# Designing an antibody Fv against a NUDIX domain protein

The binder covers a mixed surface on a NUDIX domain-containing protein from an Omnitrophica bacterium: the polar start of a helix, an acidic stretch leading into a strand, and a hydrophobic patch at the C-terminus. All structures and binding effects described here are computed, not measured.

Target sequence: MFEREFSSGGIVIRRSGEGIYVLLIKDGYGHWTWPKGHLDKNETPQEAAAREIKEEAGIADLDLLAKVGQTQYFYRLNGALRFKTVHLYLFETREVALKIQKSEIDSGEWLSPRDALERIEYRGSGKLLKKAIDKFSVIKKVL

Starting Fv: VH: QVQLVQSGAEVKKPGASVKVSCKAFGYTFTDSNIHWVRQAPGQGLEWVGWINPDNGKTNYAQKFQGRVTMTRDTSISTAYMELSRLRSDDTAVYYCARRYNKPSTRPIWGQGTMVTVSS VL: DIQMTQSPSSVSASVGDRVTIACRASESDDFDVNWYQQRPGKAPQLLIYAASFLQSGVPSRFSGSGSGTDFTLTINSLQPEDFATYYCQQDSVLTWTFGGGTKLEIK

Residues are numbered sequentially along each chain, not by an antibody scheme. Each variant is made from the baseline, the best design so far.

## 1. Light-chain F53I

The F53I variant is predicted to associate with the target less readily than the baseline. In CDR-L2, Phe53 rests against target Thr44. Isoleucine keeps that contact and reaches Pro45, while light-chain Asp32 gains a salt bridge to target Lys67. These gains do not explain the decline, though a flat ring may fit this surface better. Phenylalanine stays.

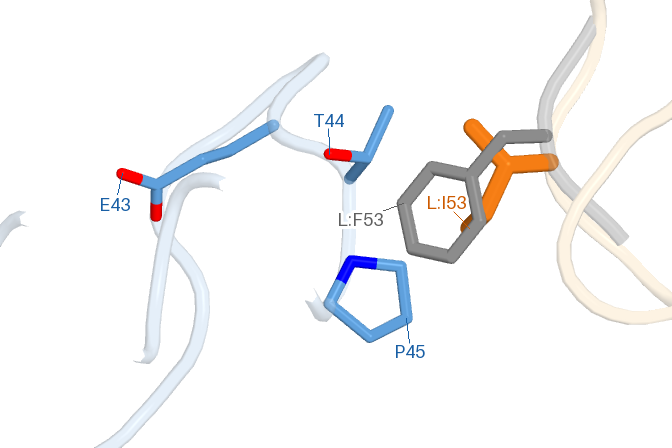
Light-chain F53I, with the old binder laid onto the new pose, shows the old side chain in gray, the new one in orange and target Glu43, Thr44 and Pro45 in blue. Throughout, dashed lines are the polar contacts of just the one model drawn; the text goes by what most predictions agree on, which may be fewer bonds.

## 2. Heavy-chain K102L and S104L

The K102L/S104L variant's engagement with the target likely fades sharply. In CDR-H3, Lys102 forms salt bridges with target Asp61 and Asp63 and hydrogen-bonds to the Leu62 backbone, while heavy-chain Ser104 grazes target Glu47. With both leucines, the Fv cannot be placed reliably. Losing a positive charge beside the aspartates is a plausible cause, but neither mutation is tested alone. Both are dropped.

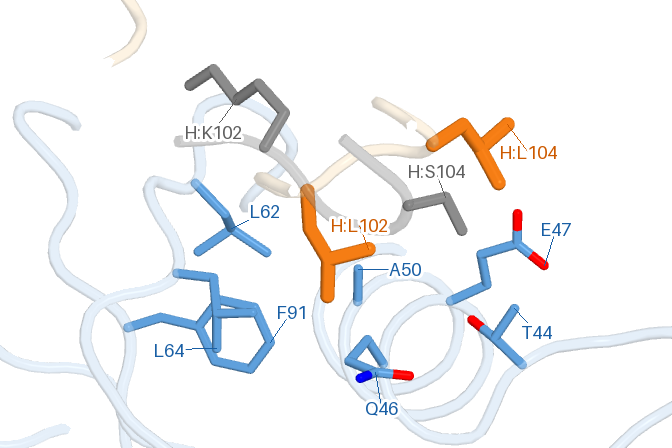
Heavy-chain K102L and S104L are shown with target residues including Thr44, Glu47, Leu62 and Leu64.

## 3. Light-chain D30Q and D32Q

The interface after D30Q and D32Q is plausibly more stable. In CDR-L1, position 30 trades its salt bridge with target Lys135 for glancing contact with Lys67 and Lys135. Light-chain Gln32 preserves the aspartate's hydrogen bond to target Gln46, while heavy-chain Lys102 loses its bond to the target's Leu62 backbone.

The contacts do not account for the gain, although neutral amides may cost less to remove from water than carboxylates. Both mutations enter the baseline.

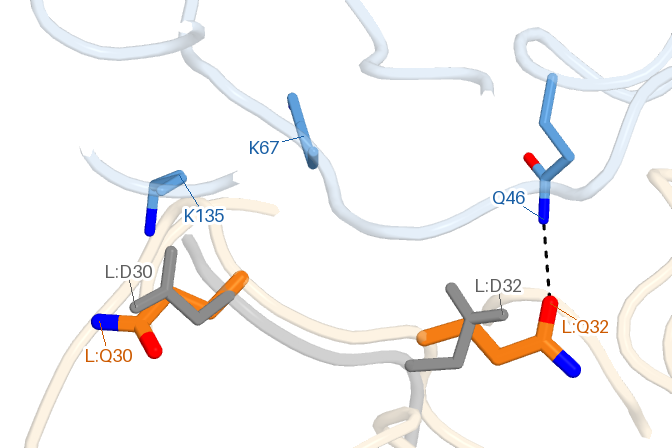
Light-chain D30Q and D32Q are shown with target Gln46, Lys67 and Lys135.

## 4. Light-chain L94M

With L94M, the modelled binder appears to bind much less tightly. Leu94 in CDR-L3 sits against target Ile139 and Val142, whereas methionine yields no dependable binding geometry. Both side chains are hydrophobic, so this patch may need leucine's branched shape more than a longer, flexible chain. Leucine stays.

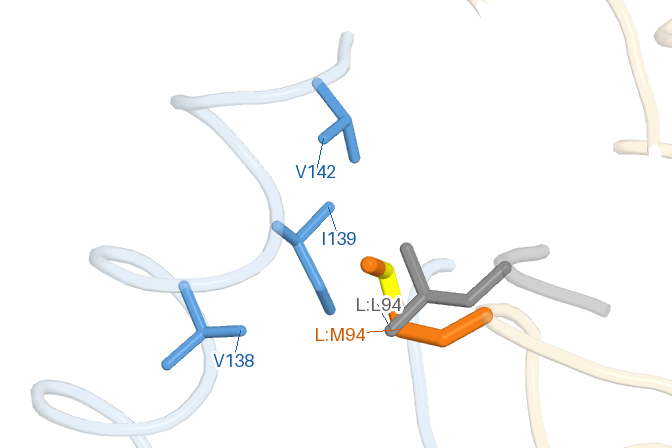
Light-chain L94M is shown with target Val138, Ile139 and Val142.

## 5. Heavy-chain N101R and light-chain D29T

The N101R/D29T variant is expected to associate far less readily than the baseline. In CDR-H3, Arg101 keeps the asparagine's backbone-to-backbone hydrogen bond with target Leu64 and adds packing and a salt bridge with Asp63. Light-chain position 29 loses its faint contact with target Lys67.

Elsewhere, heavy-chain Asp54 pairs with target Arg94, and light-chain Phe31 meets target Leu64. However, target Leu143 loses a hydrogen bond from heavy-chain Lys57 and packing from light-chain Val93, and heavy-chain Pro103 leaves target Glu47. These losses may outweigh the gains, and either mutation could be responsible. Neither is kept.

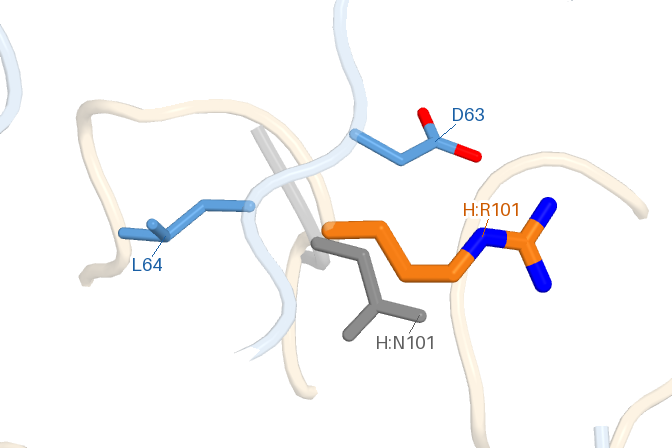
Heavy-chain N101R is shown with target Asp63 and Leu64.

## 6. Heavy-chain N101K and light-chain F31E

The N101K/F31E variant's engagement with the target likely intensifies. Heavy-chain Lys101 retains the backbone bond with target Leu64 and lies against Asp63, forming a salt bridge. Light-chain Phe31 has no lasting contact, but its replacement touches target Ala66 and hydrogen-bonds through its own backbone to Gln46.

Heavy-chain Asn55, Lys102 and Ser104 gain hydrogen bonds to the target's Leu143 backbone, Leu62 backbone and Thr44, respectively, while heavy-chain Pro103 leaves target Ala50. Lysine suits the acidic stretch, yet arginine makes the same contacts in variant 5, so the salt bridge is no guarantee of improvement. Both mutations carry forward and share the credit.

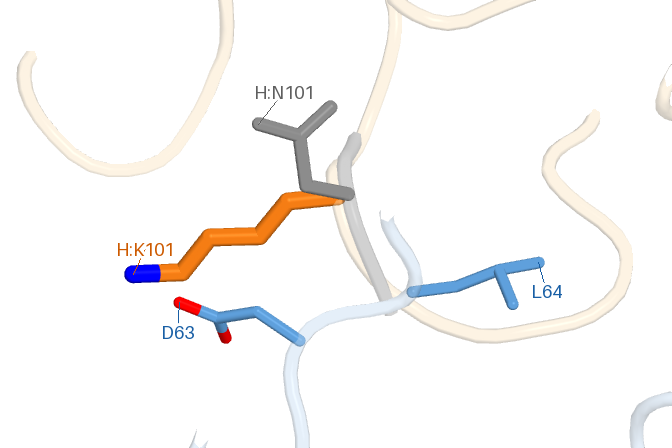
Heavy-chain N101K is shown with target Asp63 and Leu64.

## 7. Heavy-chain K101Y and light-chain E31F

The interface after K101Y and E31F is plausibly far less stable. No reliable complex emerges. Tyrosine cannot replace lysine's salt bridge to target Asp63, and restoring phenylalanine may undo the glutamate's contacts with target Gln46 and Ala66. The effects cannot be separated, and the baseline stands.

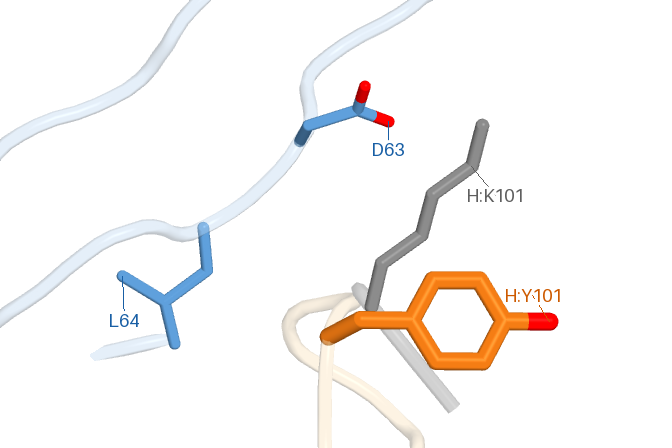
Heavy-chain K101Y is shown with target Asp63 and Leu64.

## 8. Heavy-chain K102R and light-chain Q30D

With K102R and Q30D, the binder is predicted to hold the target much less tightly. Arginine keeps the salt bridge to target Asp61 but loses lysine's links to Asp63 and the Leu62 backbone. Light-chain Asp30 only brushes target Ala66, Lys67 and Lys135, much as glutamine brushes Lys67.

The target's Pro45, Glu47 and Ala50 gain contacts elsewhere, while light-chain Glu31 leaves target Ala66. Arginine's broad tip may fit the acidic site poorly, but Q30D also reverses part of variant 3. Both are dropped.

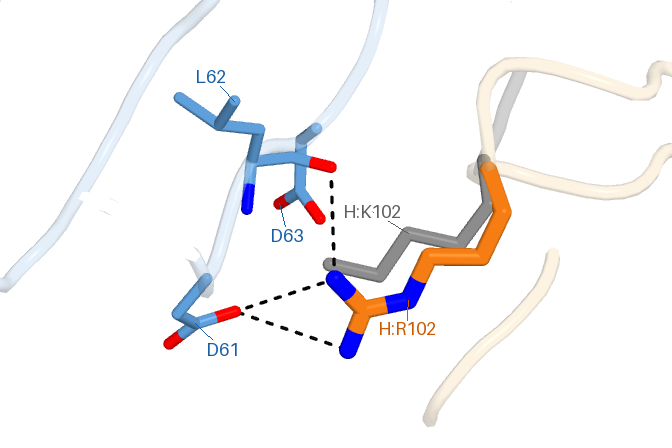
Heavy-chain K102R is shown with target Asp61, Leu62 and Asp63.

## 9. Heavy-chain S32A

The S32A variant is predicted to associate far less readily than the baseline. Neither residue at this CDR-H1 position contacts the target consistently. Even so, heavy-chain Lys102 loses its bond to the target's Leu62 backbone, and heavy-chain Pro103 shifts from target Glu47 to Ala50. The serine hydroxyl may help position CDR-H3 indirectly. Serine stays.

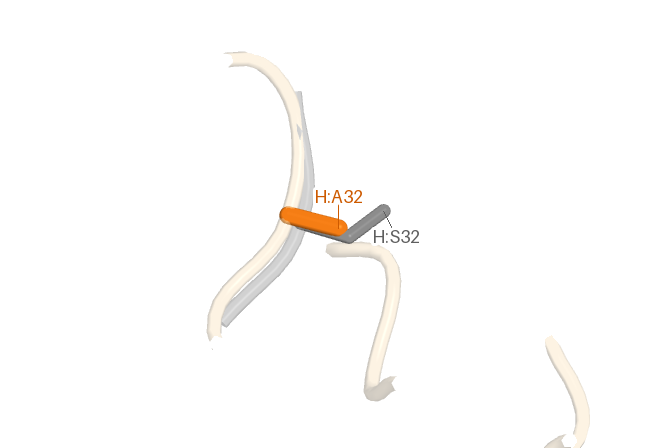
Heavy-chain S32A is shown with no target residue close enough to draw.

## 10. Heavy-chain R106Y

The R106Y variant's engagement with the target likely fades. Arg106 in CDR-H3 just reaches target Glu47, while tyrosine makes no persistent contact. Heavy-chain Pro103 also leaves Glu47, and light-chain Gln32 loses its hydrogen bond to target Gln46. Arginine may attract the glutamate at a distance or support the loop's shape. It is retained.

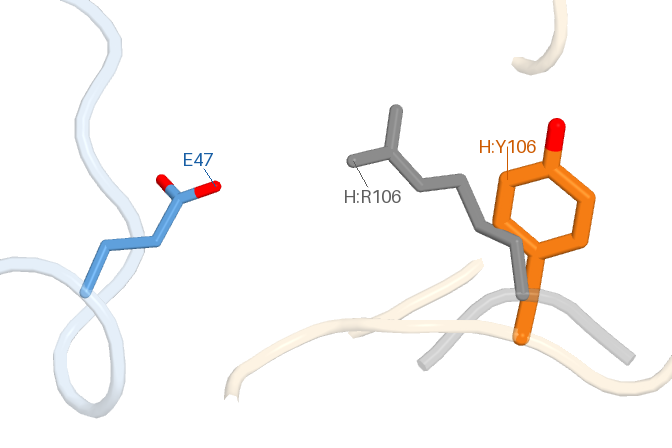
Heavy-chain R106Y is shown with target Glu47.

## 11. Heavy-chain K102L and light-chain F53E

The interface after K102L and F53E is plausibly much less stable. The Fv finds no well-defined position. Leucine removes the amine that engages target Asp61, Leu62 and Asp63, and glutamate replaces a ring lying across target Asn42, Glu43 and Thr44. The resemblance to variant 2 points toward the lost lysine, though repulsion from Glu43 could contribute. Neither mutation is kept.

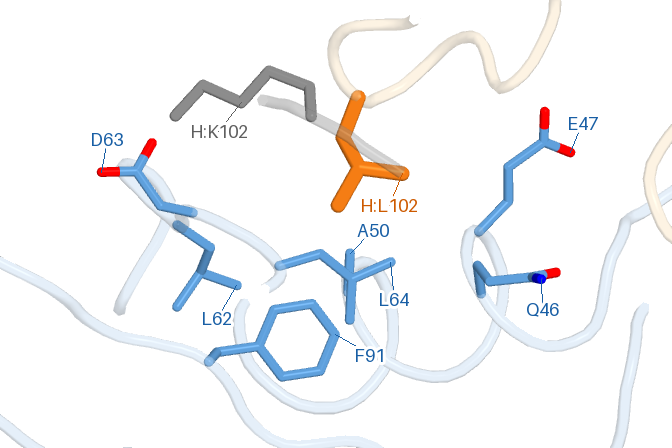
Heavy-chain K102L is shown with target residues including Leu62, Asp63, Leu64 and Phe91.

## 12. Heavy-chain S104G

With S104G, the modelled binder appears to bind less tightly. In this baseline, heavy-chain Ser104 hydrogen-bonds to target Thr44, bonds through its backbone to Gln46 and rests on Glu47. Glycine only skims Glu47, although heavy-chain Pro103 regains target Ala50. The missing hydroxyl and a looser loop could both explain the decline. Serine stays.

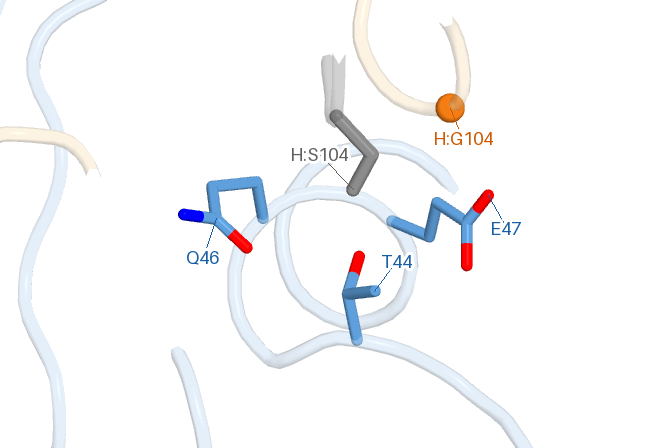
Heavy-chain S104G is shown with target Thr44, Gln46 and Glu47.

## 13. Light-chain V93I

The V93I variant is expected to associate more readily than the baseline. Both residues at this CDR-L3 position nestle against target Leu65 and Leu143. With the partners unchanged, isoleucine's extra carbon probably fills the hydrophobic space more fully while preserving valine's branching. V93I joins the baseline.

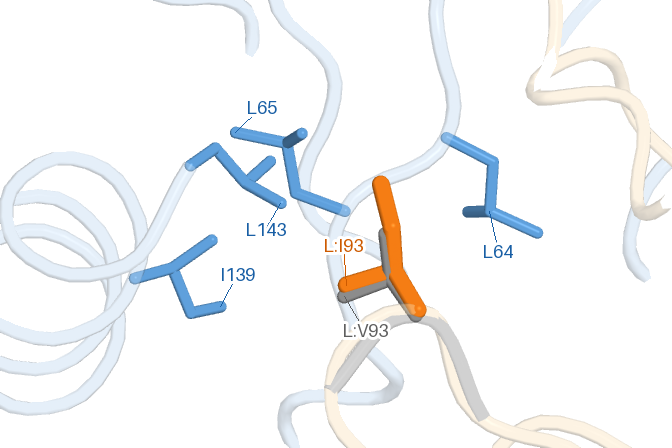
Light-chain V93I is shown with target Leu64, Leu65, Ile139 and Leu143.

## 14. Light-chain I93Y and L94Y

The I93Y/L94Y variant's engagement with the target likely falls steeply. The Fv adopts a different pose, and these positions leave target Leu65, Ile139, Val142 and Leu143. Light-chain Tyr93 instead meets target His31, Glu121 and Tyr122, its backbone bonding to His31. Light-chain Tyr94 lies against target Tyr29, Tyr73, Tyr75 and Tyr122. The rings may be too bulky for the original patch, and their new contacts apparently do not compensate. Both are dropped.

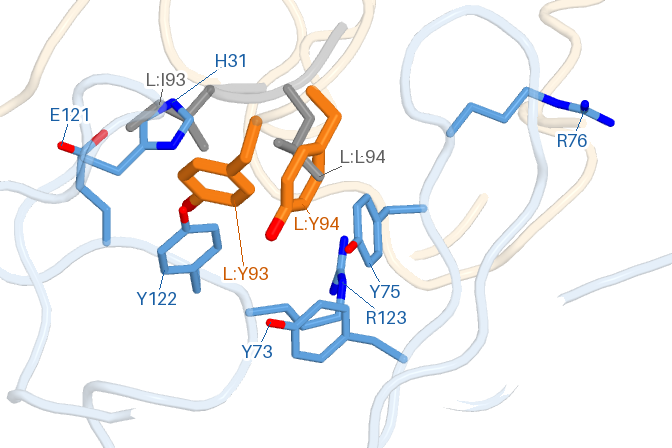
Light-chain I93Y and L94Y, with the old binder laid onto the new pose, are shown with target residues including His31, Tyr73, Tyr75, Glu121 and Tyr122.

## The final design

Variant 13 is the best overall and is predicted to bind far better than the starting Fv. It carries heavy-chain N101K and light-chain D30Q, F31E, D32Q and V93I.

Final Fv: VH: QVQLVQSGAEVKKPGASVKVSCKAFGYTFTDSNIHWVRQAPGQGLEWVGWINPDNGKTNYAQKFQGRVTMTRDTSISTAYMELSRLRSDDTAVYYCARRYKKPSTRPIWGQGTMVTVSS VL: DIQMTQSPSSVSASVGDRVTIACRASESDQEQVNWYQQRPGKAPQLLIYAASFLQSGVPSRFSGSGSGTDFTLTINSLQPEDFATYYCQQDSILTWTFGGGTKLEIK

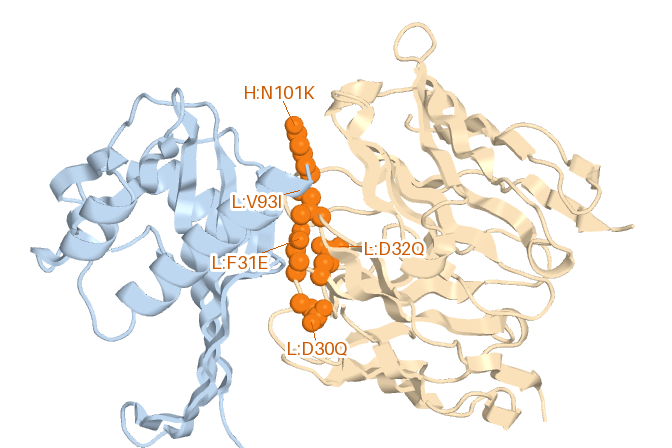
The final complex shows the target in pale blue and the binder in pale orange, with side chains that differ from the start as orange spheres.

## What this target wants from a binder

At target Asp61 to Leu64, the predictions favor lysines at heavy-chain 101 and 102, combining salt bridges with hydrogen bonds to the target's backbone. Variants with arginine or an uncharged replacement there fare poorly, though each carries another mutation.

At target Leu65, Ile139, Val142 and Leu143, they favor branched aliphatic side chains, namely light-chain Ile93 and Leu94. Heavy-chain Trp50, Asn55, Lys57 and Asn59 also contact the target's C-terminus but remain untested. Around target Asn42 to Glu47, the preference is for a ring at light-chain 53 and hydrogen bonding from heavy-chain Ser104. Light-chain Gln30, Glu31 and Gln32 are favored too, on the evidence of paired mutations only.

The predictions argue against methionine at light-chain 94, paired tyrosines at light-chain 93 and 94, and glycine at heavy-chain 104. They also favor keeping heavy-chain Ser32 and Arg106, which matter despite little or no direct contact with the target.